The surface covered by this binder is a largely nonpolar stretch of a bacterial 3-hydroxyanthranilate 3,4-dioxygenase, running from a proline-rich loop to the side of a helix, with charged residues around it. The binder is a 77-residue miniprotein. All structures and effects on binding described here are a prediction model's informed guesses, and none has been measured.

The target sequence: MSLKSFNLWGWIENNRHLLRPPVLNQTIFAEDDFIVMIVGGPNLRTDYHVDPFEEFFYQLKGNITLKTVQEKKLVDITINEGDIFLLPPNIPHSPQRPDPESIGMVIERIRPQGITDTFVWYCANCASKIWGKEIFVKNIVKDLPPVFEEYYGNIANGNCQNCGEKNPQKITV

The starting binder: MKRFIIDFDIFARFMEEVYGVTDEDEIEEGLENFKQQAREAGLPNLGVDEDDNPYIEAEDYESFENRLRAQLYANQR

Backbone model:
Amino acid sequence: MSLKSFNLWGWIENNRHLLRPPVLNQTIFAEDDFIVMIVGGPNLRTDYHVDPFEEFFYQLKGNITLKTVQEKKLVDITINEGDIFLLPPNIPHSPQRPDPESIGMVIERIRPQGITDTFVWYCANCASKIWGKEIFVKNIVKDLPPVFEEYYGNIANGNCQNCGEKNPQKITV
Amino acid sequence: MKRFIIDFDIFARFMEEVYGVTDEDEIEEGLENFKQQAREAGLPNLGVDEDDNPYIEAEDYESFENRLRAQLYANQR
């Protein structure tokens, strides 16, 4: 790593194509302690992520909704353009980035060895846990697809055991 | 395991299904970026062959479609 600053908006302008489907997310720093990512849109998801450490959010452009589950309730947090937000550890969250022009910065802690992340689905009606998986995430392109394959290939076809609501389906336009 | 080629038509279908993207130029650019992601990741079940064709290894066609869909959803993080 060079000990030089670089212009973030200049980088964004040169890399806009990577801030769109299917890539959407670019890690700009991941050396020692921090993971710093730039995240584009559109991106709507049904899964929630549980990070054992804090996550910092800054919306450079566009508004997002950070869906969360808190005390067994669905609680949405709006993060508007220009806002920052610090998410405490262990809160299940699901960012919704509907704007194709959305640009966000997310900062996470590099996980120490032996520390897992959880990906989990909750019932959209009653907030009951449907199914989830703890995994060691070293490479999201490698480590996450089996989780989504199991959910959408099997679990999504069922119904919530608490209230009978159909499990969350793939978001289509 | 069989190797299934991700041609433009199937990639376009899932880009629309997963992301609602229908613009052909955006899909073409997305496919090139997807290939680069696959090369850099070094995945056992996802790659780019010697003819620059992206592929997924799966047991059958249904499994292939499910894995392609899952890969696209994984990029949401």

The binder's first two helices lie against the target's Pro21 and Pro22, its third helix runs along the target's Pro145, Phe148, Glu149 and Tyr152, and its tail reaches toward Arg45. Each round applies several substitutions to the incumbent, the best design so far, so explanations are inferences about the group. Substitutions are always in the binder, and the partners they touch belong to the target.

What happens with Glu17Asp, Leu43Lys, Ala74Phe and Arg77Asn? Glu17 only grazes the target, Leu43 rests on Val141 and Lys142, Ala74 sits against Leu144, Pro145 and Phe148, and Arg77 forms a salt bridge with Glu108. The variant ranks far lower, and the model cannot place it reliably. A phenylalanine may be too big for alanine's niche, and a lysine may be repelled by the target's Lys142.

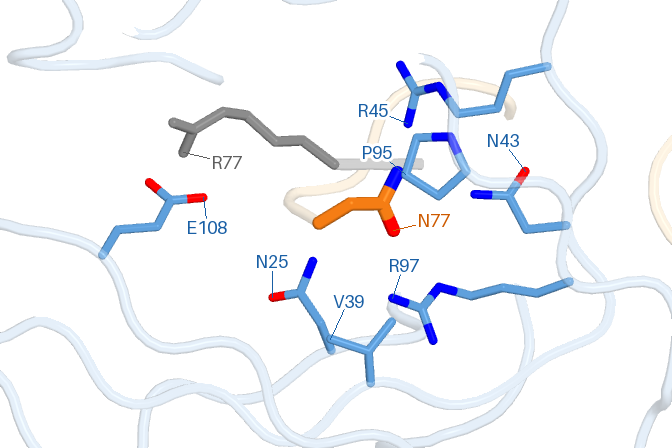
Arg77Asn near the target's Asn25, Arg45 and Glu108, with the old side chain gray, the new one orange and target residues blue. Dashes in these pictures mark polar contacts in a single prediction; the description keeps to bonds found in a majority of the models.

How do Gln71Arg and Tyr73Leu fare? Gln71 hydrogen-bonds to the backbone of Val141, while Tyr73 lies against Phe148 and Tyr152. Predicted affinity rises, and the pair is carried forward. Arg71 keeps the hydrogen bond and lays its long side chain on Val141 and Pro145, and Leu73 still reaches both aromatic rings. The added packing may help, as may the smaller residue at 73.

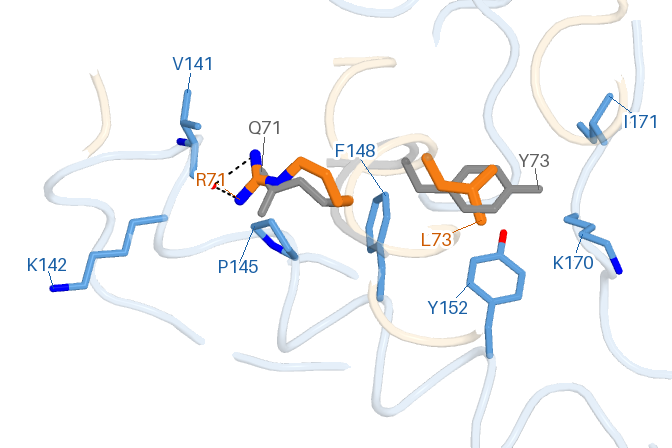
Tyr73Leu and Gln71Arg with the target's Val141, Pro145, Phe148 and Tyr152.

What about Glu24Lys, Leu46Phe, Arg67Lys and Ala74Ser? Neither Glu24 nor Leu46 has a lasting partner, Arg67 pairs with Glu149, and Ala74 occupies its nonpolar niche. This design scores above the incumbent and replaces it. Phe46 now reaches Val141, a plausible source of the gain. Lys67 preserves the salt bridge, Ser74 touches the same residues as alanine did, and Lys24 stays out of the interface.

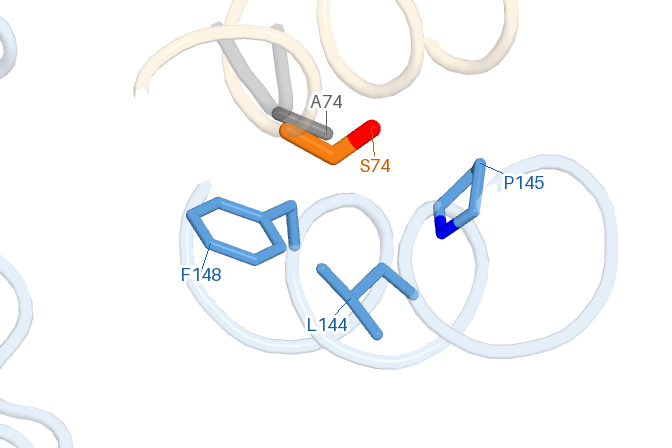
Ala74Ser beside the target's Leu144, Pro145 and Phe148.

Where do Met15Phe, Gln37His and Lys67Asn lead? Met15 covers Pro21 and Pro22, Gln37 brushes Val23, and Lys67 holds Glu149. The result is expected to be a much weaker binder. His37 reaches Val141, but the short, neutral Asn67 gives up the salt bridge. Phe15 still meets both prolines, yet the binder's Phe11 and Val21 lose them, suggesting that the rigid ring disturbs its neighbors.

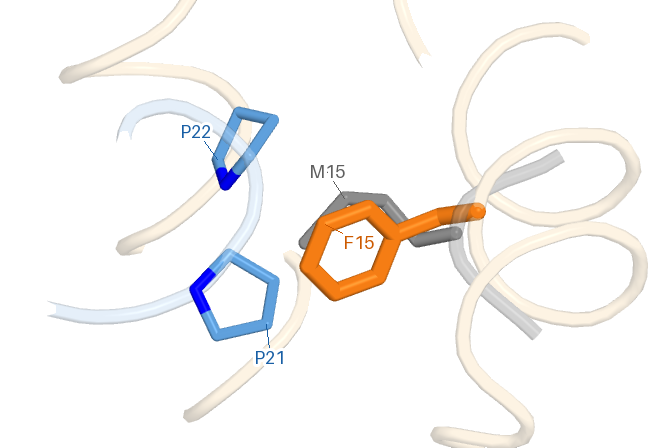
Met15Phe against the target's Pro21 and Pro22.

What do Tyr19Pro, Ala41Met and Leu73Tyr do? Tyr19 spans Pro21, Pro22 and Leu24, Ala41 touches Val141, and Leu73 leans on Tyr152. The combination ranks far lower, with no dependable binding position. Proline removes a broad aromatic surface and lacks the backbone hydrogen a helix needs, so it is a natural suspect, though the two larger side chains could also crowd the interface.

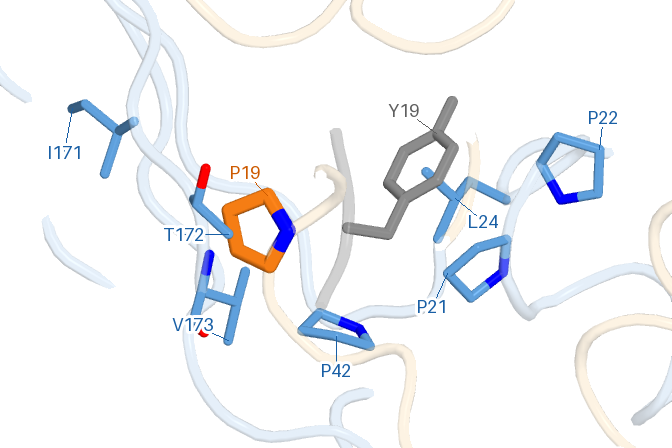
Tyr19Pro, laid onto the incumbent's pose, near the target's Pro21, Pro22 and Leu24.

How does the design respond to Glu16Ile, Glu26Gln and Asn66Glu? Glu16 has no regular partner, Glu26 forms a salt bridge with Arg20, and Asn66 just reaches Glu149. Predicted affinity falls. Ile16 adds little, and Gln26 loses the salt bridge, although the binder's Glu29 takes it over. Glu66 puts a negative charge beside the target's Glu149, and that repulsion may explain the decline.

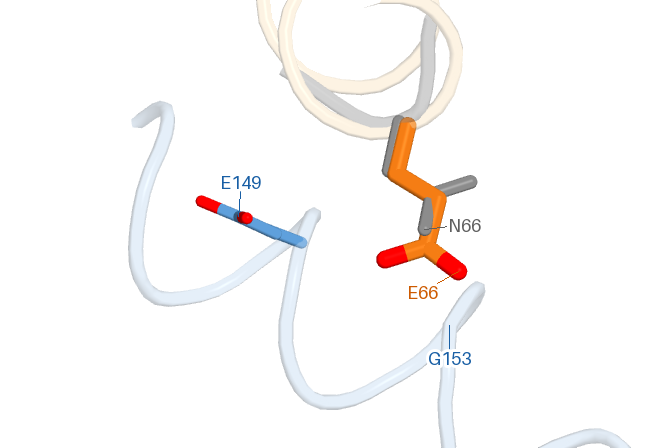
Asn66Glu near the target's Glu149 and Gly153.

What comes of Leu43Asn, Phe46Leu, Arg71Gln and Leu73Lys? Leu43, Phe46 and Arg71 all meet Val141, and Leu73 touches Tyr152. The set is computed to be strongly unfavorable, and its placement on the target is uncertain. Leu46 and Gln71 reverse earlier substitutions, while Asn43 and Lys73 bring polar groups to positions that faced nonpolar surface, probably compounding the loss.

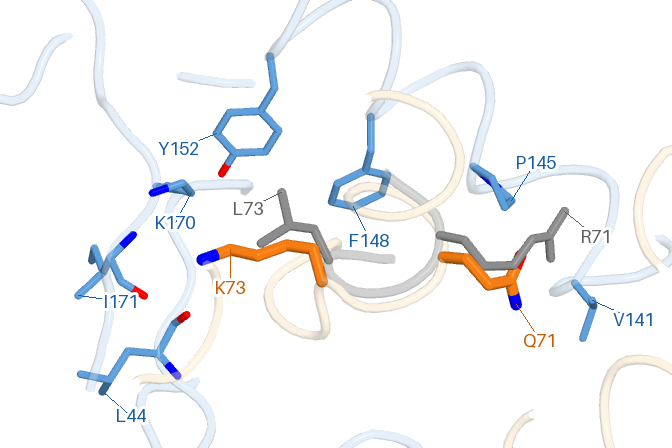
Leu73Lys and Arg71Gln, laid onto the incumbent's pose, with the target's Val141, Pro145, Phe148 and Tyr152.

How do Asn33Gln, Leu43Ala and Arg69Tyr play out? Asn33 bonds to the backbone of His17 and touches Leu18, Leu43 rests on Val141 and Lys142, and Arg69 lies against Lys170. The variant ranks higher and becomes the incumbent. Gln33 spreads across His17, Leu18 and Val23, while Ala43 withdraws from the interface.

Tyr69 packs against Tyr152 and Lys170 and hydrogen-bonds to the backbone of Ile171. Nearby, the binder's Glu17 gains a backbone bond with Val173, and its Asn66 engages Glu149 and Tyr152. A neutral ring may let this whole edge settle against the target's C-terminal tail.

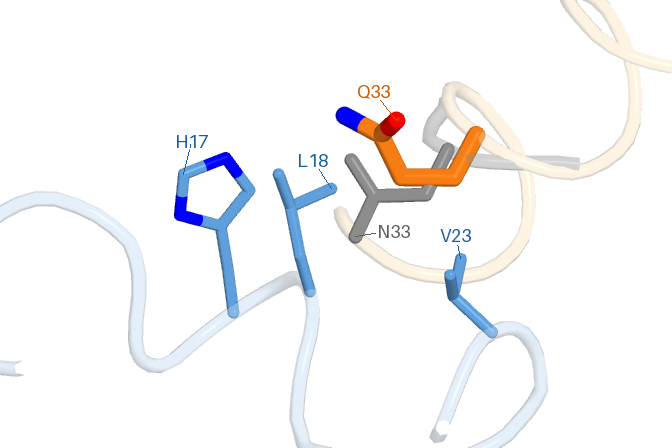
Asn33Gln with the target's His17, Leu18 and Val23.

What is the effect of Phe34Gly and Arg71Tyr? Phe34 sits on Pro22, and Arg71 bonds to the Val141 backbone while lying across Pro145. The pair scores below the incumbent. Gly34 has no side chain to offer the proline, and Tyr71 only skims the surface, without the hydrogen bond. New contacts from the binder's Gln37 and Pro44 apparently fail to compensate.

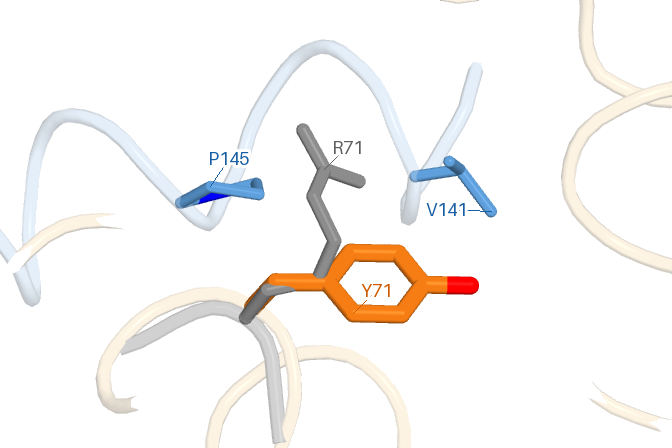
Arg71Tyr beside the target's Val141 and Pro145.

What follows from Glu16Trp, Tyr69Glu, Asn75Tyr and Arg77Thr? Glu16 grazes Val173, and Tyr69 links Tyr152, Lys170 and Ile171. Asn75 hydrogen-bonds to Arg45 and the Pro22 backbone, while Arg77 now touches Met37 and Ile140 and pairs with Asp117. Predicted affinity falls steeply, and the binder shifts position. Trp16 reaches Val173 and Glu69 pairs with Lys170, but Tyr75 loses the bond to Pro22 and Thr77 touches only Val39. The displaced polar contacts seem to matter more than the gains.

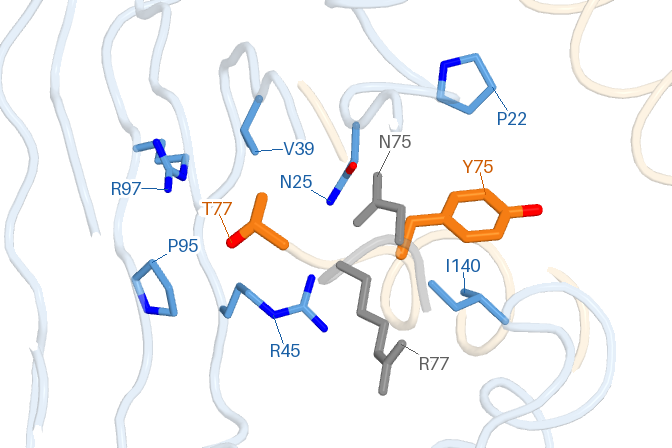
Arg77Thr and Asn75Tyr with the target's Pro22, Val39, Arg45 and Ile140.

And Gly42Glu, Asn66Tyr, Tyr69Ile and Asn75Phe? Gly42 lies just within reach of Lys142. The other three all make hydrogen bonds: Asn66 to the backbone of Glu149 and Gly153, Tyr69 to Ile171, and Asn75 to Pro22 and Arg45. This variant scores far below the incumbent. Glu42 adds little, and although Tyr66, Ile69 and Phe75 all touch the target, none keeps those bonds. Nonpolar contact appears a poor replacement for them.

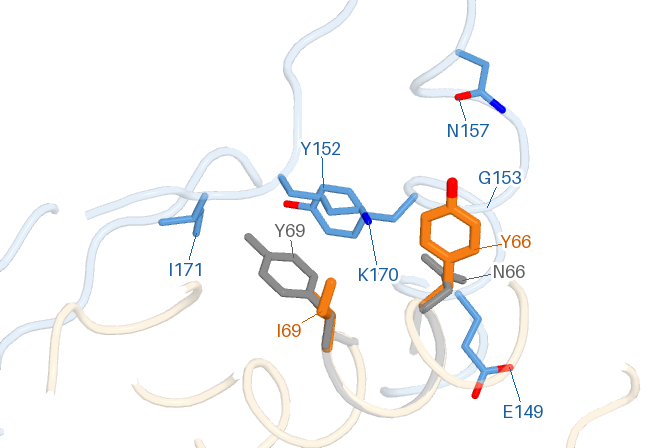
Asn66Tyr and Tyr69Ile near the target's Glu149, Tyr152, Gly153 and Lys170.

What if Tyr69Arg and Leu73Tyr restore two starting residues? Tyr69 sits against Tyr152 and Lys170, and Leu73 now touches Phe148 and bonds through its backbone to Arg45. The reversal is computed to be very unfavorable. Tyr73 takes over the contacts with Tyr152 and Lys170, but Arg69 faces Lys170 with a like charge, and the bonds to Ile171 and Val173 disappear. The ring seems better placed at 69.

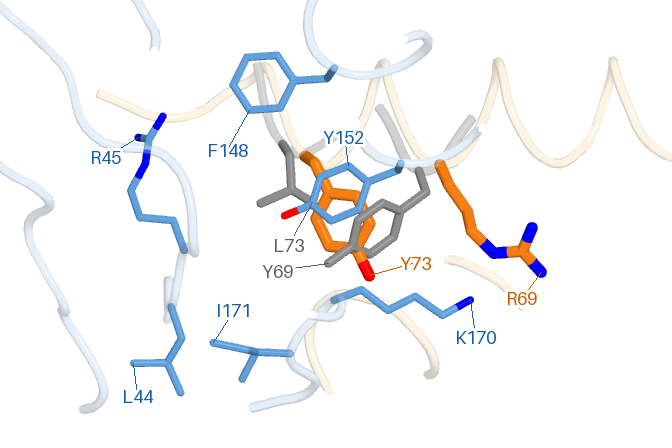
Leu73Tyr and Tyr69Arg among the target's Arg45, Phe148, Tyr152 and Lys170.

How do Tyr69Arg and Leu73Tyr behave alongside Gln37Met and Ser63Asp? Gln37 lightly touches Val23 and Val141, and Ser63 has no partner. The design ranks lower, though by less than the pair alone. Tyr73 again meets Tyr152 and Lys170, while Arg69 leaves the interface, perhaps easing the repulsion. Met37 and Asp63 add almost no contact, so their part is unclear.

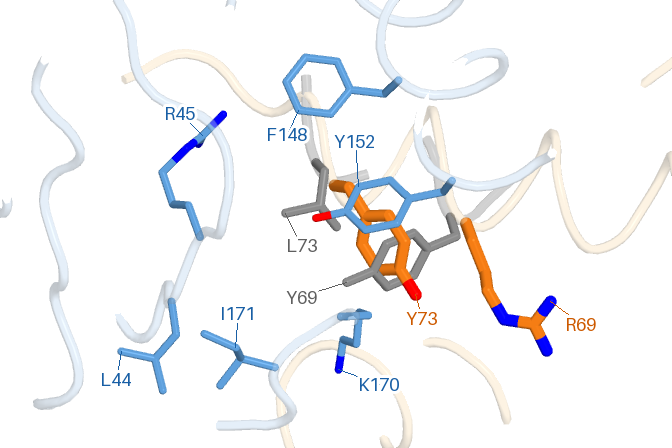
Leu73Tyr and Tyr69Arg with the target's Phe148, Tyr152, Lys170 and Ile171.

What about Gly30Ala and Tyr61Glu, again with Tyr69Arg and Leu73Tyr? Gly30 skirts Pro21 and Pro22, and Tyr61 does not engage the target. A far weaker binder is expected. Ala30 and Glu61 gain nothing, and although Tyr73 bonds to the Leu44 backbone, Arg69 is back against Lys170. The binder's Phe11 and Met15 also lose Pro22, so both ends of the interface probably suffer.

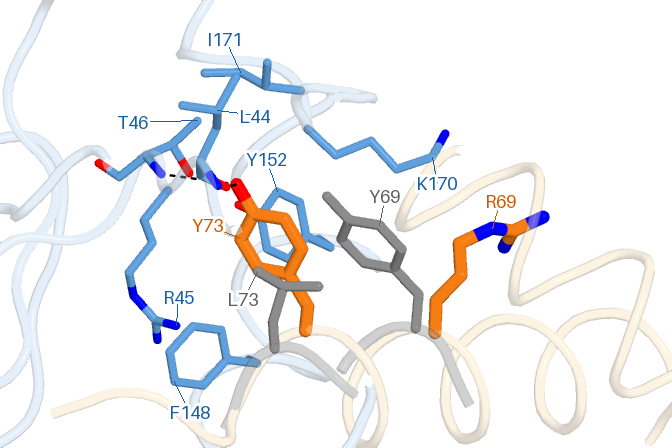
Leu73Tyr and Tyr69Arg near the target's Leu44, Arg45, Tyr152 and Lys170.

How do Met15Lys and Leu73Val turn out? Met15 covers the two prolines, and Leu73 meets Phe148 and Arg45. Predicted affinity falls sharply as the binder moves to a different position. Lys15 leaves the prolines, and Val73 ends up on Ile140. A charged group likely suits the proline rings poorly, and the shorter, branched valine may not fill leucine's place.

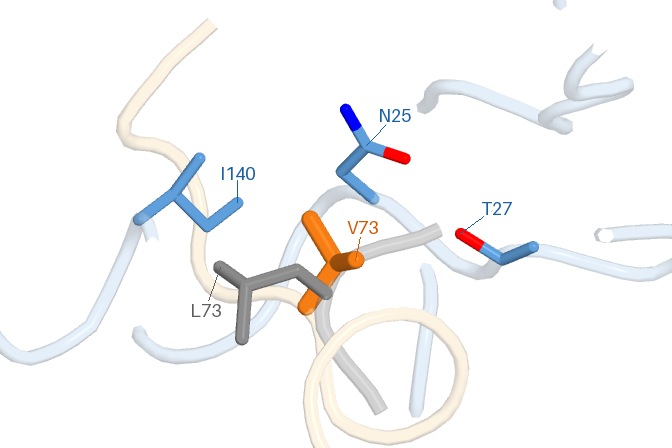
Leu73Val, with the old binder laid onto the new pose, near the target's Asn25, Thr27 and Ile140.

What do Met15Trp and Tyr69Asp bring? Met15 lies on Pro21 and Pro22, and Tyr69 joins Tyr152 to the target's tail. The pair ranks much lower. Trp15 keeps only Pro21, and the binder's Phe11, Tyr19 and Val21 each lose contact with that loop's residues to some degree, echoing the apparent crowding by phenylalanine. Asp69 pairs with Lys170, but as with glutamate, the ring's packing and hydrogen bond are gone.

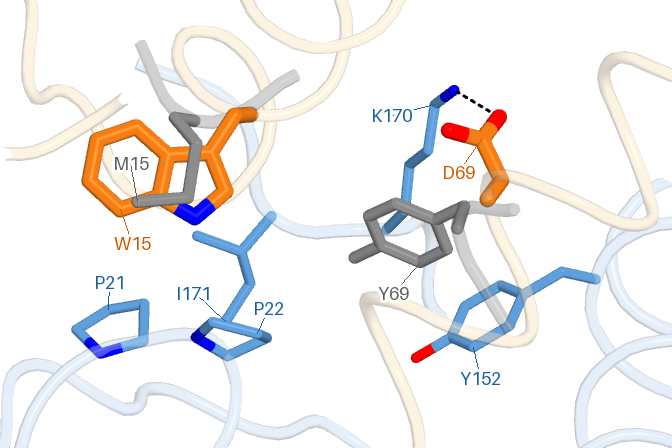
Tyr69Asp and Met15Trp with the target's Pro21, Pro22, Tyr152 and Lys170.

Where do Gln33Met, Ala43Ile, Lys67Arg and Tyr69Arg leave the design? Gln33 touches His17, Leu18 and Val23, Ala43 has no partner, Lys67 pairs with Glu149, and Tyr69 bonds to Ile171. The variant scores below the incumbent. Met33 loses Leu18, Ile43 reaches Lys142, and Arg67 keeps the salt bridge. Arg69 once more meets Lys170 without bonding to Ile171, the likeliest cost.

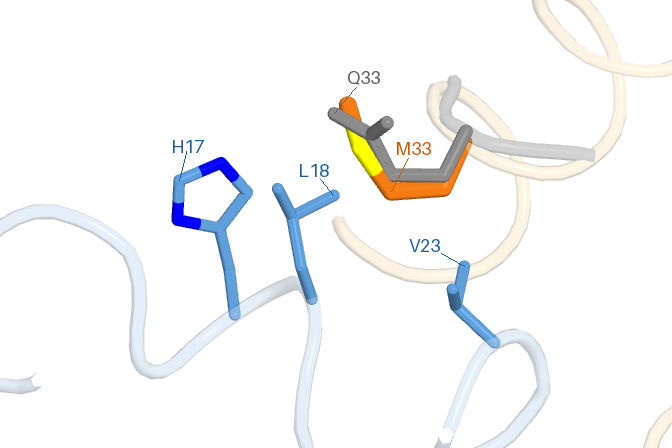
Gln33Met beside the target's His17, Leu18 and Val23.

What results from Glu17Leu, Glu26Asp and Arg77Leu? Glu17 bonds backbone to backbone with Val173, Glu26 brushes Arg20 and Pro21, and Arg77 pairs with Asp117. The set is computed to be strongly unfavorable, and the binder shifts. Asp26 gains a salt bridge with Arg20, and Leu77 settles among Phe119, Leu144 and Phe148. However, Leu17 loses the backbone bond and the binder's Asn66 lets go of the target's helix, suggesting that local gains come at the expense of the overall fit.

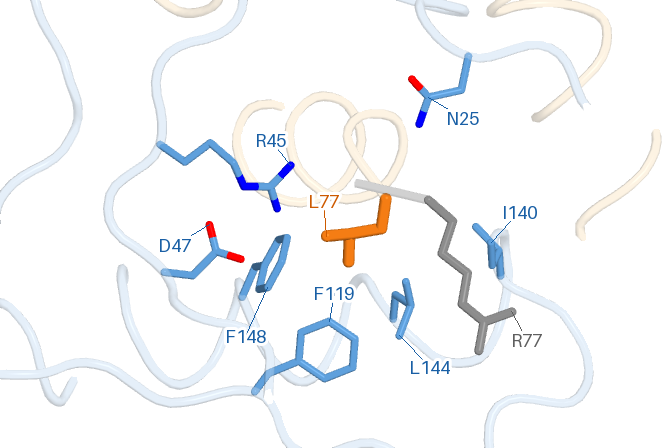
Arg77Leu among the target's Arg45, Phe119, Leu144 and Phe148.

The best design is the incumbent from round eight, which carries Glu24Lys, Asn33Gln, Leu43Ala, Leu46Phe, Arg67Lys, Arg69Tyr, Gln71Arg, Tyr73Leu and Ala74Ser. It ranks far higher than the starting binder, and its interface is predicted with confidence.

Its sequence: MKRFIIDFDIFARFMEEVYGVTDKDEIEEGLEQFKQQAREAGAPNFGVDEDDNPYIEAEDYESFENKLYARLLSNQR

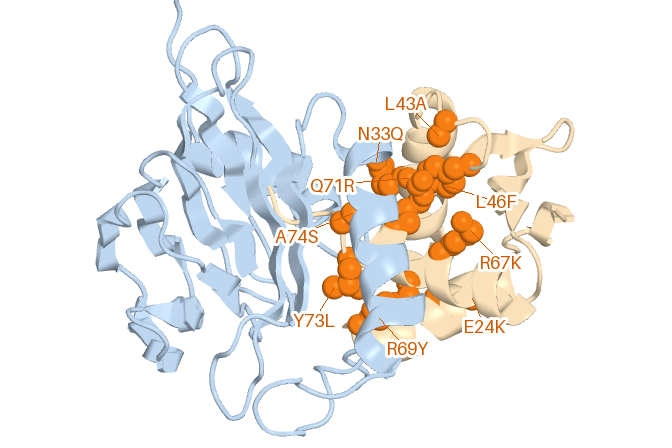
The whole final complex, with the target pale blue, the binder pale orange and side chains that differ from the start as orange spheres.

Although no substitution was tested alone, the predictions favor a consistent pattern. The target's proline loop wants nonpolar cover from the binder's Phe11, Met15, Tyr19, Val21 and Phe34, with Gln33 beside them. At 15, flexible methionine is preferred to a ring or a charge. Along the target's helix, the favored arrangement has Phe46 on Val141, Arg71 bonding to its backbone, Leu73 on Phe148, small residues at 70 and 74, and a positive side chain at 67 facing Glu149.

Around the edges, the predictions favor side chains that make specific polar contacts: Asn66 and Asn75 for the target's backbone, Arg77 for a nearby acidic residue, and Tyr69 to pack against Tyr152 while bonding to Ile171. They argue against placing like charges beside the target's Glu149 or Lys170, adding bulk at snug positions, and trading these hydrogen bonds for nonpolar contact or a new salt bridge.